Mutations in an antibody Fv modelled against the SufBD protein

Target sequence (residues cited without a prefix): MINEESVEMLVRQLRSPNNKVAYCALKSLVEASGQSDEVYHYMDTFIEMMSDQNSYVRTRGLTLIACNARWDEAGKIEKIIDEYLEHVTDEKPITARQCVKALAQVAEEKPQLTARISDALRHADLSKYTDSMRPLVQGDICDVLLTLNSLK

Starting Fv (heavy chain H: and light chain L:, each numbered sequentially): VH: QVHLVQSGAEVKKPGASVKVSCKASGYISTRYFLHWVRQAPGQRLEWMGWIYGRRGVIRYSQKFQDRVTITRDTSASTAYMELSSLRSEDTAVYYCALHDLGGDDGTTVIWGQGTMVTVSS VL: DIVMTQSPDSLAVSLGERATINCKSSQNLQDSDGNIIYMAWYQQKPGQPPKLLFYWISNRASGVPDRFSGSGSGTDFTLTISSLQAEDVAVYYCHQQNANSSTFGGGTKVEIK

Predicted starting complex, target first:
């Protein structure tokens, strides 16, 4: 069980220049987000991370926004969904993959966003990615679209 | 790592029902399909239904929809498939399979060991 | 529902030779009208559950040897084993999943000639 002081420290560690420290913090916060709304209190921080110059920081922000969607009664995700969806074609394909995968969770918790999410996924232009990465991003998009269609 | 353990083999008479359990161990994301698939001796794999997600959305094969019931006990990490009005042609190995969409290395599919159900008069 | 038709039913191939397995779907699996249809290949050895080889037609599952490849589009799909090994003797199934259902092919038994 993570207390409030531990959550604050873990959130600060998300921007650590040491990727191992930041990744461990991410894993702990994701786990805590499944158990209670304690991590949701930092949602504004995760939204700021979504636009960071560092793709690892963007990826962590995108992940934590999605895993706290179940707690978002205030509707913060609805307000920033268009910005979130820009990362479906993030300049870094690994970040795009994580954004796409996370959108399944967002849609499950926010059914009213399903049409907007599906539209963005169907119209994503992947031509900028390499031949090795493009099929992986496309596969993730197909997985999420299958999931959204299966939830109807 | 997740693995699936199914209940033991069963012998049933025509007209009876069977309930097969599938218990997951290890961490499971909420973004997975849990499938039930059967295979009669020497025959193809045959899909029976799946359950998806935190809310438990269920779909059944048209062939089995009148006789199959899929349920889940989330607190026990266990899914169940019950097939009623058994016939001799229901003699098969019954599998559960977990299709995990949340993996970093792409799609993962994990199968249970199978449960032999024999229907004999 | 979508029918998946495999050919051949049985295939005997010399060790080190190429094995080719075909699967044909009754409907286009890559429909641009918004129908998203999952397609996969499985290997099944006697007394064992199936093992995933490829998902979304050509994406290699973890641990699958490089001699296996999956390809195809539309209604026609192919699993290829470039140089058959003894451990590749198995039955191979293609598989589709759409929003409401899932279907397997009839299987192709691969043996050493």

Nothing here was measured: every structure and every effect on binding came from computational prediction.

Step 1. After H:Arg54Lys + H:Leu101Val, the predicted interface was about as stable as before. In CDR-H2, H:Arg54 had formed a salt bridge with Glu109 and a hydrogen bond involving the backbone with Glu108, while lying close to the like-charged Arg70. Lysine lost both bonds and kept the unfavorable neighbor. In CDR-H3, H:Val101 retained leucine's packing against Asp143 and added Thr147, so gains and losses may have cancelled. The starting design remained the parent sequence.

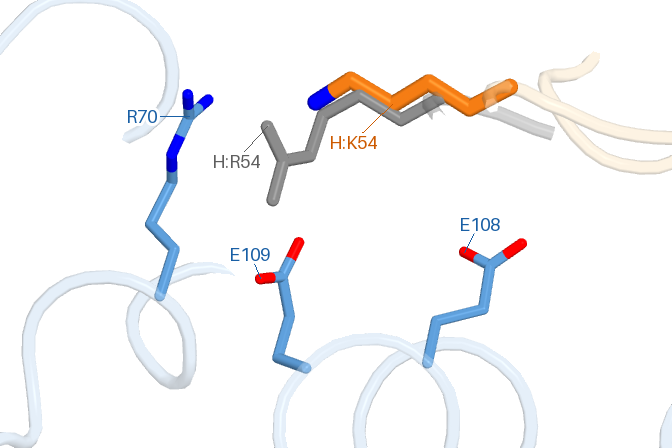
H:Arg54Lys beside Arg70, Glu108 and Glu109, with the old side chain in gray, the new one in orange and target residues in blue. Here and below, any dashes link polar atoms that lie close in one sampled model; some don't hold up in repeat predictions, and the text doesn't count them.

Step 2. With H:Arg54Lys + L:Trp56Met present, the binder's hold was predicted to loosen sharply. The model could not place this variant reliably. In the parent sequence, L:Trp56 of CDR-L2 lay against Gly139, Cys142 and Asp143 and hydrogen-bonded to Asp143. Methionine offers neither the broad ring nor its NH donor. Since the lysine had been tolerated in step 1, losing tryptophan was the likelier cause, though it was not tested alone. Both mutations were dropped.

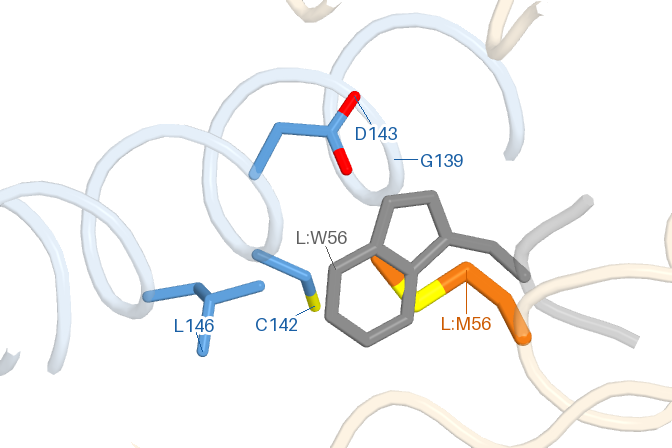
L:Trp56Met with Gly139, Cys142, Asp143 and Leu146.

Step 3. L:Tyr38Asp + L:Asn98Ile, compared with the parent sequence, produced far looser predicted binding. No trustworthy pose emerged, and the old contacts explained little: L:Tyr38 in CDR-L1 had only grazed Asp143 and Leu146, and L:Asn98 in CDR-L3 had only grazed Leu146 and Ser150. A new carboxylate near Asp143 may have been repelled, or either mutation may have disturbed the loops. Neither was kept.

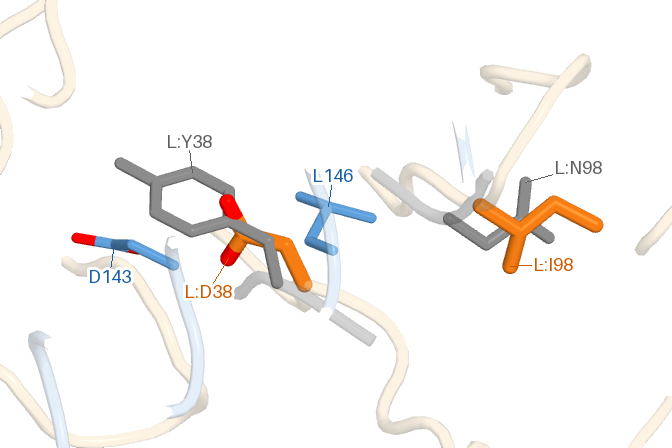
L:Tyr38Asp + L:Asn98Ile with Asp143 and Leu146.

Step 4. Carrying H:Phe33Tyr + H:Arg59Thr, the binder was expected to attach less firmly. Tyrosine in CDR-H1 preserved the packing on Ser150 and added a hydrogen bond to it. In CDR-H2, however, H:Arg59 had bonded to the backbone of Ser150 and Lys152, and the short threonine made no lasting contact. Losing that reach to the end of the target chain plausibly outweighed the new hydroxyl. The parent sequence was unchanged.

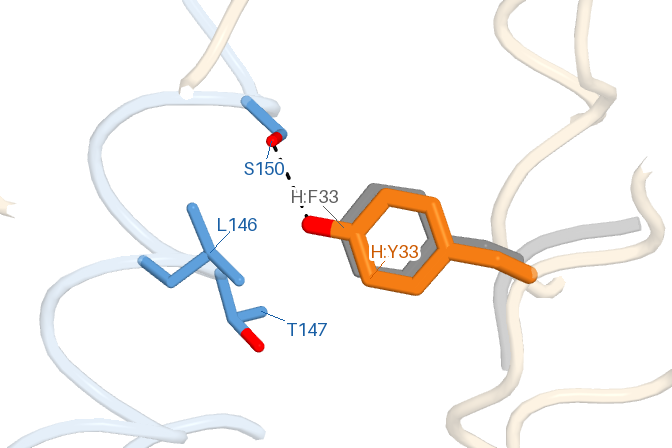
H:Phe33Tyr with Leu146, Thr147 and Ser150.

Step 5. After H:Arg54Asp + H:Val57Arg, the modelled interface was more stable. Reversing the charge at H:54 turned the repulsion from Arg70 into a salt bridge, although it gave up the bonds to Glu108 and Glu109 and put an acid near Glu108. Also in CDR-H2, H:Val57 had scarcely reached Ser150 and Leu151, whereas the longer arginine packed on Leu151 and bonded to its backbone. Elsewhere, H:Tyr52 gained a hydrogen bond to Glu108 and L:Trp56 lost its bond to Asp143. Either mutation could have contributed, and the pair entered the parent sequence.

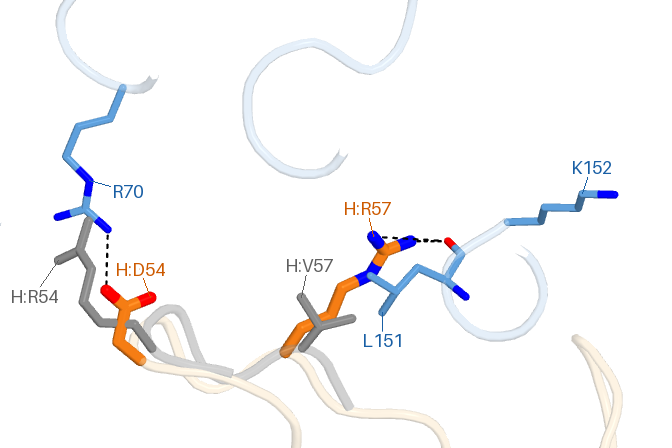
H:Arg54Asp + H:Val57Arg with Arg70, Leu151 and Lys152, the old binder superimposed on the new pose.

Step 6. With H:Thr107Ser present, the predicted hold stayed much the same. This CDR-H3 threonine had packed against Asp143 and hydrogen-bonded to it, while the smaller serine made only glancing contact. L:Trp56 recovered its bond and packing with Asp143, which may have compensated. Threonine was retained.

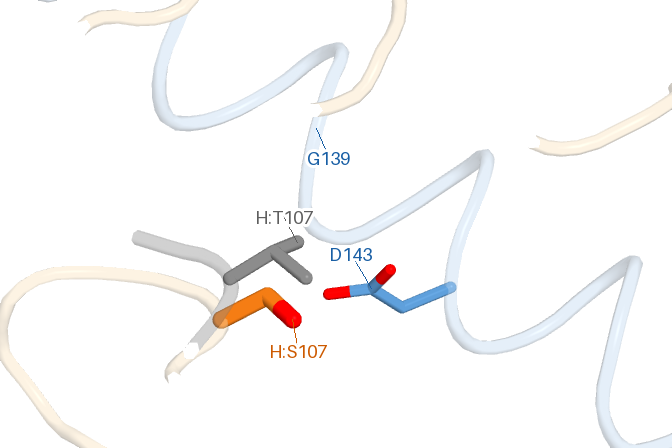
H:Thr107Ser with Gly139 and Asp143.

Step 7. H:Thr107His, compared with the parent sequence, produced tighter predicted binding. Histidine kept both the hydrogen bond and the packing with Asp143, and L:Trp56 again recovered its own bond. Unlike threonine or serine, the imidazole thus left the carboxylate with both partners at once, a plausible reason for the gain. H:Leu101 also picked up Leu146, while H:Gly103 lost a backbone bond with Lys101. The mutation was carried forward.

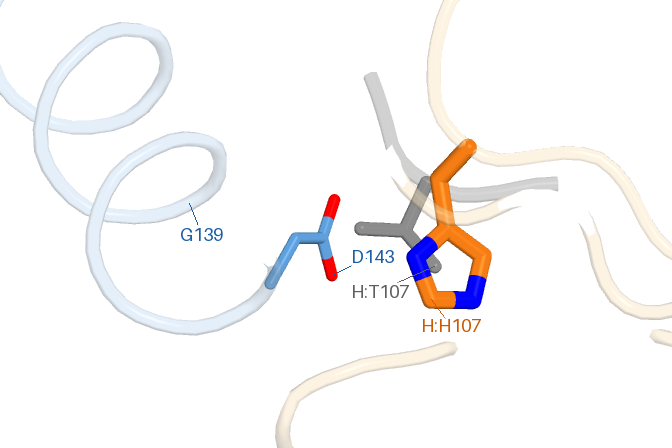
H:Thr107His with Gly139 and Asp143.

Step 8. Carrying H:Arg31Asp + H:Asp104Pro, the binder was expected to attach far less firmly. Its position on the target could not be modelled with confidence. H:Arg31 in CDR-H1 had packed on Gln105 and formed a salt bridge with Glu108, so aspartate would have faced a like charge. H:Asp104 had no persistent contact, but proline restricts the backbone and might have reshaped CDR-H3. This step could not separate the two effects, and both mutations were discarded.

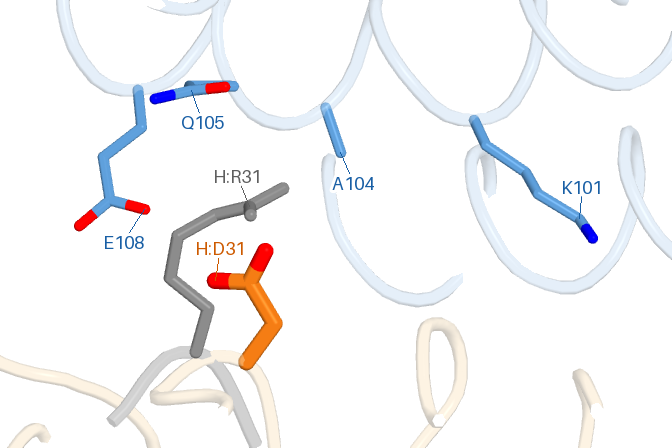
H:Arg31Asp with Lys101, Ala104, Gln105 and Glu108.

Step 9. After L:Ile36Trp + L:Asn59Tyr, the predicted interface was more stable. In CDR-L2, L:Asn59 had only brushed Pro135 and Gly139. Tyrosine packed against both and hydrogen-bonded to the Pro135 backbone, as suits a flat ring on a helix surface left open by glycine. In CDR-L1, L:Ile36 had packed on Leu145, Leu146 and Asn149, whereas tryptophan held no steady contact. H:Arg55 also gained a bond to the Glu108 backbone. The contacts pointed to the tyrosine as the useful mutation, but neither was isolated, and both joined the parent sequence.

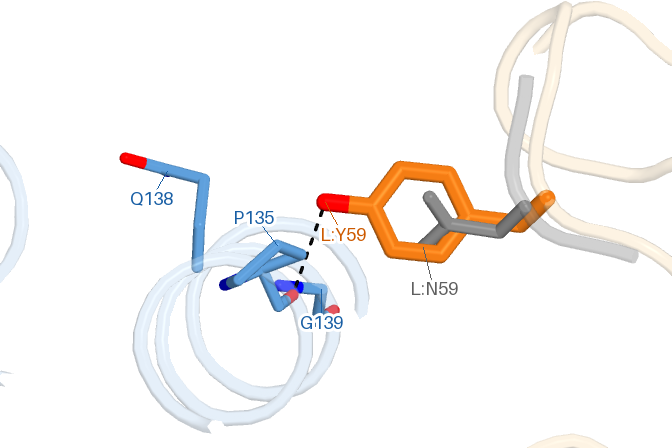
L:Asn59Tyr with Pro135, Gln138 and Gly139.

Step 10. With H:Tyr52Trp + L:Asn35His present, the hold was predicted to loosen greatly. Tryptophan in CDR-H2 still packed on Thr147 and Leu151 and added Ser150, but lost tyrosine's packing and hydrogen bond with Glu108. In CDR-L1, L:Asn35 had bonded to and packed on Arg122; histidine kept the packing, bonded to the Arg122 backbone and reached Leu145. H:Asp104 gained a salt bridge with Lys101, but H:Arg31 lost its bridge with Glu108, and H:Phe33 and H:Trp50 each lost some packing. The bulkier ring may have unsettled its neighbors. The pair was set aside.

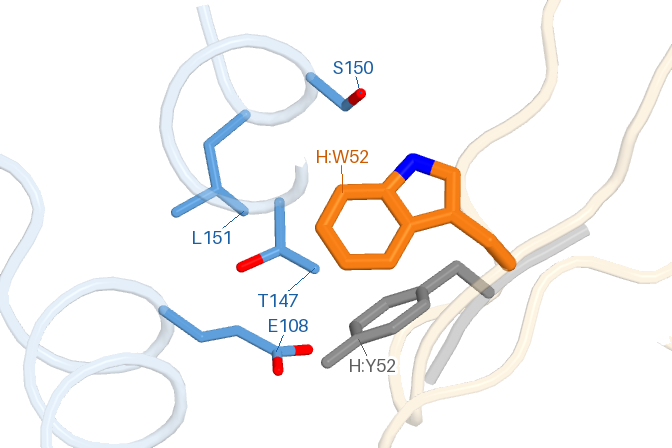
H:Tyr52Trp with Glu108, Thr147, Ser150 and Leu151.

Step 11. H:Arg31Asp alone, compared with the parent sequence, produced looser predicted binding. The packing on Gln105 disappeared, and the salt bridge with Glu108 became a meeting of like charges. H:Tyr52 and H:Arg55 lost their bonds to Glu108 too, suggesting that the acid disrupted the whole cluster. The loss was milder than in step 8, hinting that proline had added to the damage there, although the parent sequence differed. Arginine stayed.

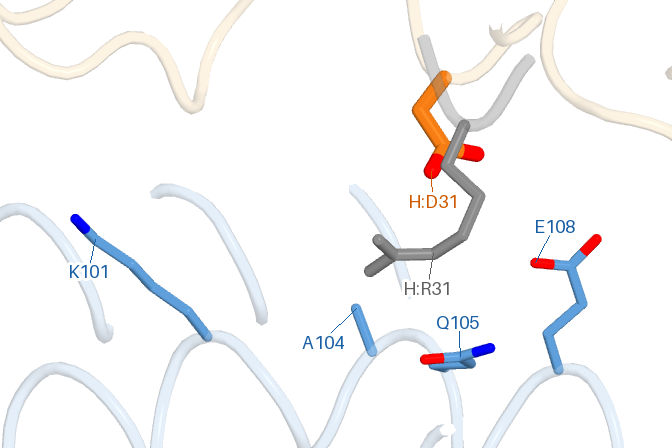
H:Arg31Asp with Lys101, Ala104, Gln105 and Glu108.

Step 12. Carrying L:Tyr38His, the binder was expected to attach less firmly. L:Tyr38 by then packed on Leu146, which the smaller, more polar histidine hardly reached. H:Leu101 also lost Leu146, and H:Arg55 lost its bond to the Glu108 backbone. Together with step 3, this suggested that the leucine was better covered by a large aromatic ring than by a smaller polar group. Tyrosine was kept.

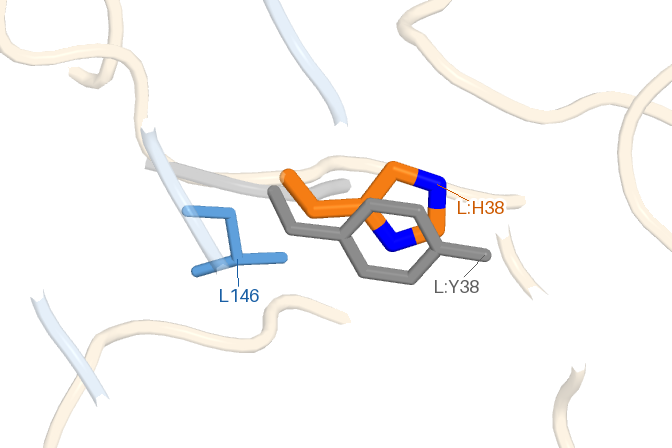
L:Tyr38His with Leu146.

Step 13. After H:Phe33Thr + L:Gln97Met, the modelled interface was much less stable. H:Phe33 had packed on Thr147 and Ser150, and threonine kept neither contact. In CDR-L3, methionine packed on Leu146, where glutamine had made only slight contact. H:Trp50 lost Leu151, and both H:Arg31 and H:Tyr52 lost their bonds to Glu108. The missing ring may have supported these neighbors, though the methionine could not be cleared. The parent sequence stood.

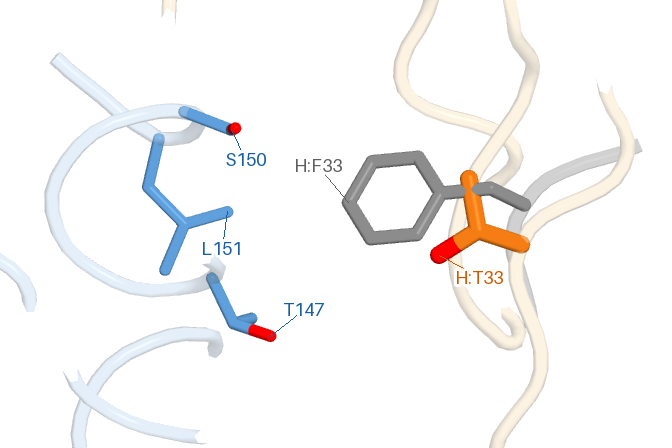
H:Phe33Thr with Thr147, Ser150 and Leu151.

Step 14. With H:Arg55His + L:Tyr59Phe present, the hold was predicted to loosen. In CDR-H2, H:Arg55 had formed a salt bridge with Glu109 and bonded to the Glu108 backbone; the shorter, mostly neutral histidine only packed on Leu151. Phenylalanine stayed against Pro135 but lost Gly139 and, lacking a hydroxyl, the backbone bond. Each mutation removed polar contacts, so either could have been responsible. Neither was adopted.

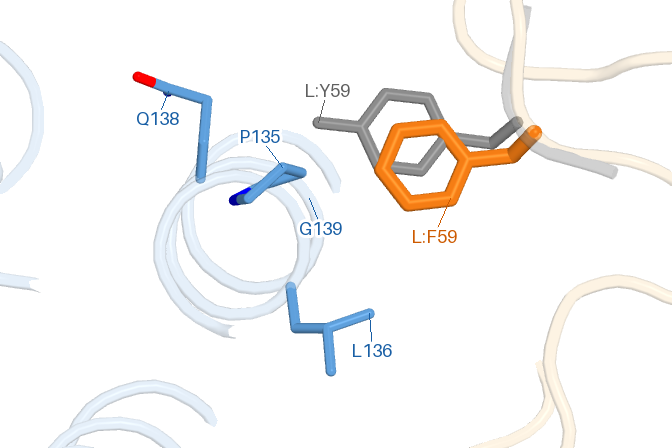
L:Tyr59Phe with Pro135, Leu136, Gln138 and Gly139.

The best design was the parent sequence from step 9, carrying H:Arg54Asp + H:Val57Arg + H:Thr107His + L:Ile36Trp + L:Asn59Tyr. Its interface was modelled with confidence, and its predicted binding was far better than at the start.

Final Fv: VH: QVHLVQSGAEVKKPGASVKVSCKASGYISTRYFLHWVRQAPGQRLEWMGWIYGDRGRIRYSQKFQDRVTITRDTSASTAYMELSSLRSEDTAVYYCALHDLGGDDGHTVIWGQGTMVTVSS VL: DIVMTQSPDSLAVSLGERATINCKSSQNLQDSDGNWIYMAWYQQKPGQPPKLLFYWISYRASGVPDRFSGSGSGTDFTLTISSLQAEDVAVYYCHQQNANSSTFGGGTKVEIK

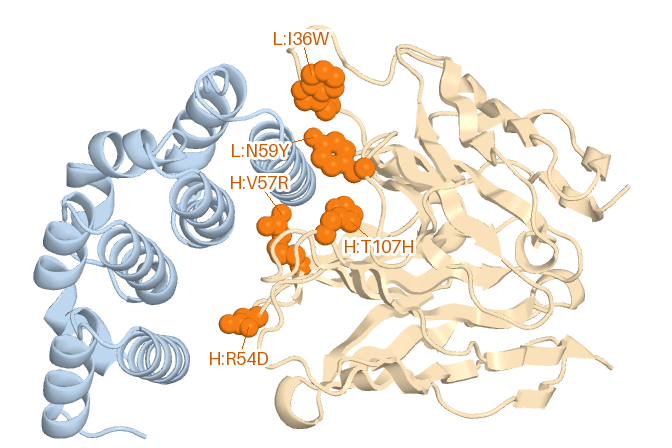
The whole final complex, with the target in pale blue, the binder in pale orange and side chains that differ from the start as orange spheres.

The predictions favored a binder that covered the target's helical surface from Pro135 to Leu151 with large rings. These were H:Phe33, H:Trp50 and H:Tyr52 around Thr147, Ser150 and Leu151, L:Tyr38 on Leu146, and L:Tyr59 on Pro135 and Gly139. Asp143 appeared best served by two donors that also packed against it, H:His107 and L:Trp56. Near the end of the target chain, long arginines at H:57 and H:59 reached backbone groups.

Beside this surface, the favored charges matched their local partners: an acid at H:54 for Arg70, arginines at H:31 and H:55 for Glu108 and Glu109, and the H:Tyr52 hydroxyl for Glu108. The predictions argued against an acid at H:31 and histidine at L:38, each tested alone. On the weaker evidence of paired mutations, they also disfavored removing the rings at H:33 or L:56, enlarging H:Tyr52, shortening H:Arg55 or H:Arg59, removing the L:Tyr59 hydroxyl, and placing an acid at L:38 or proline at H:104.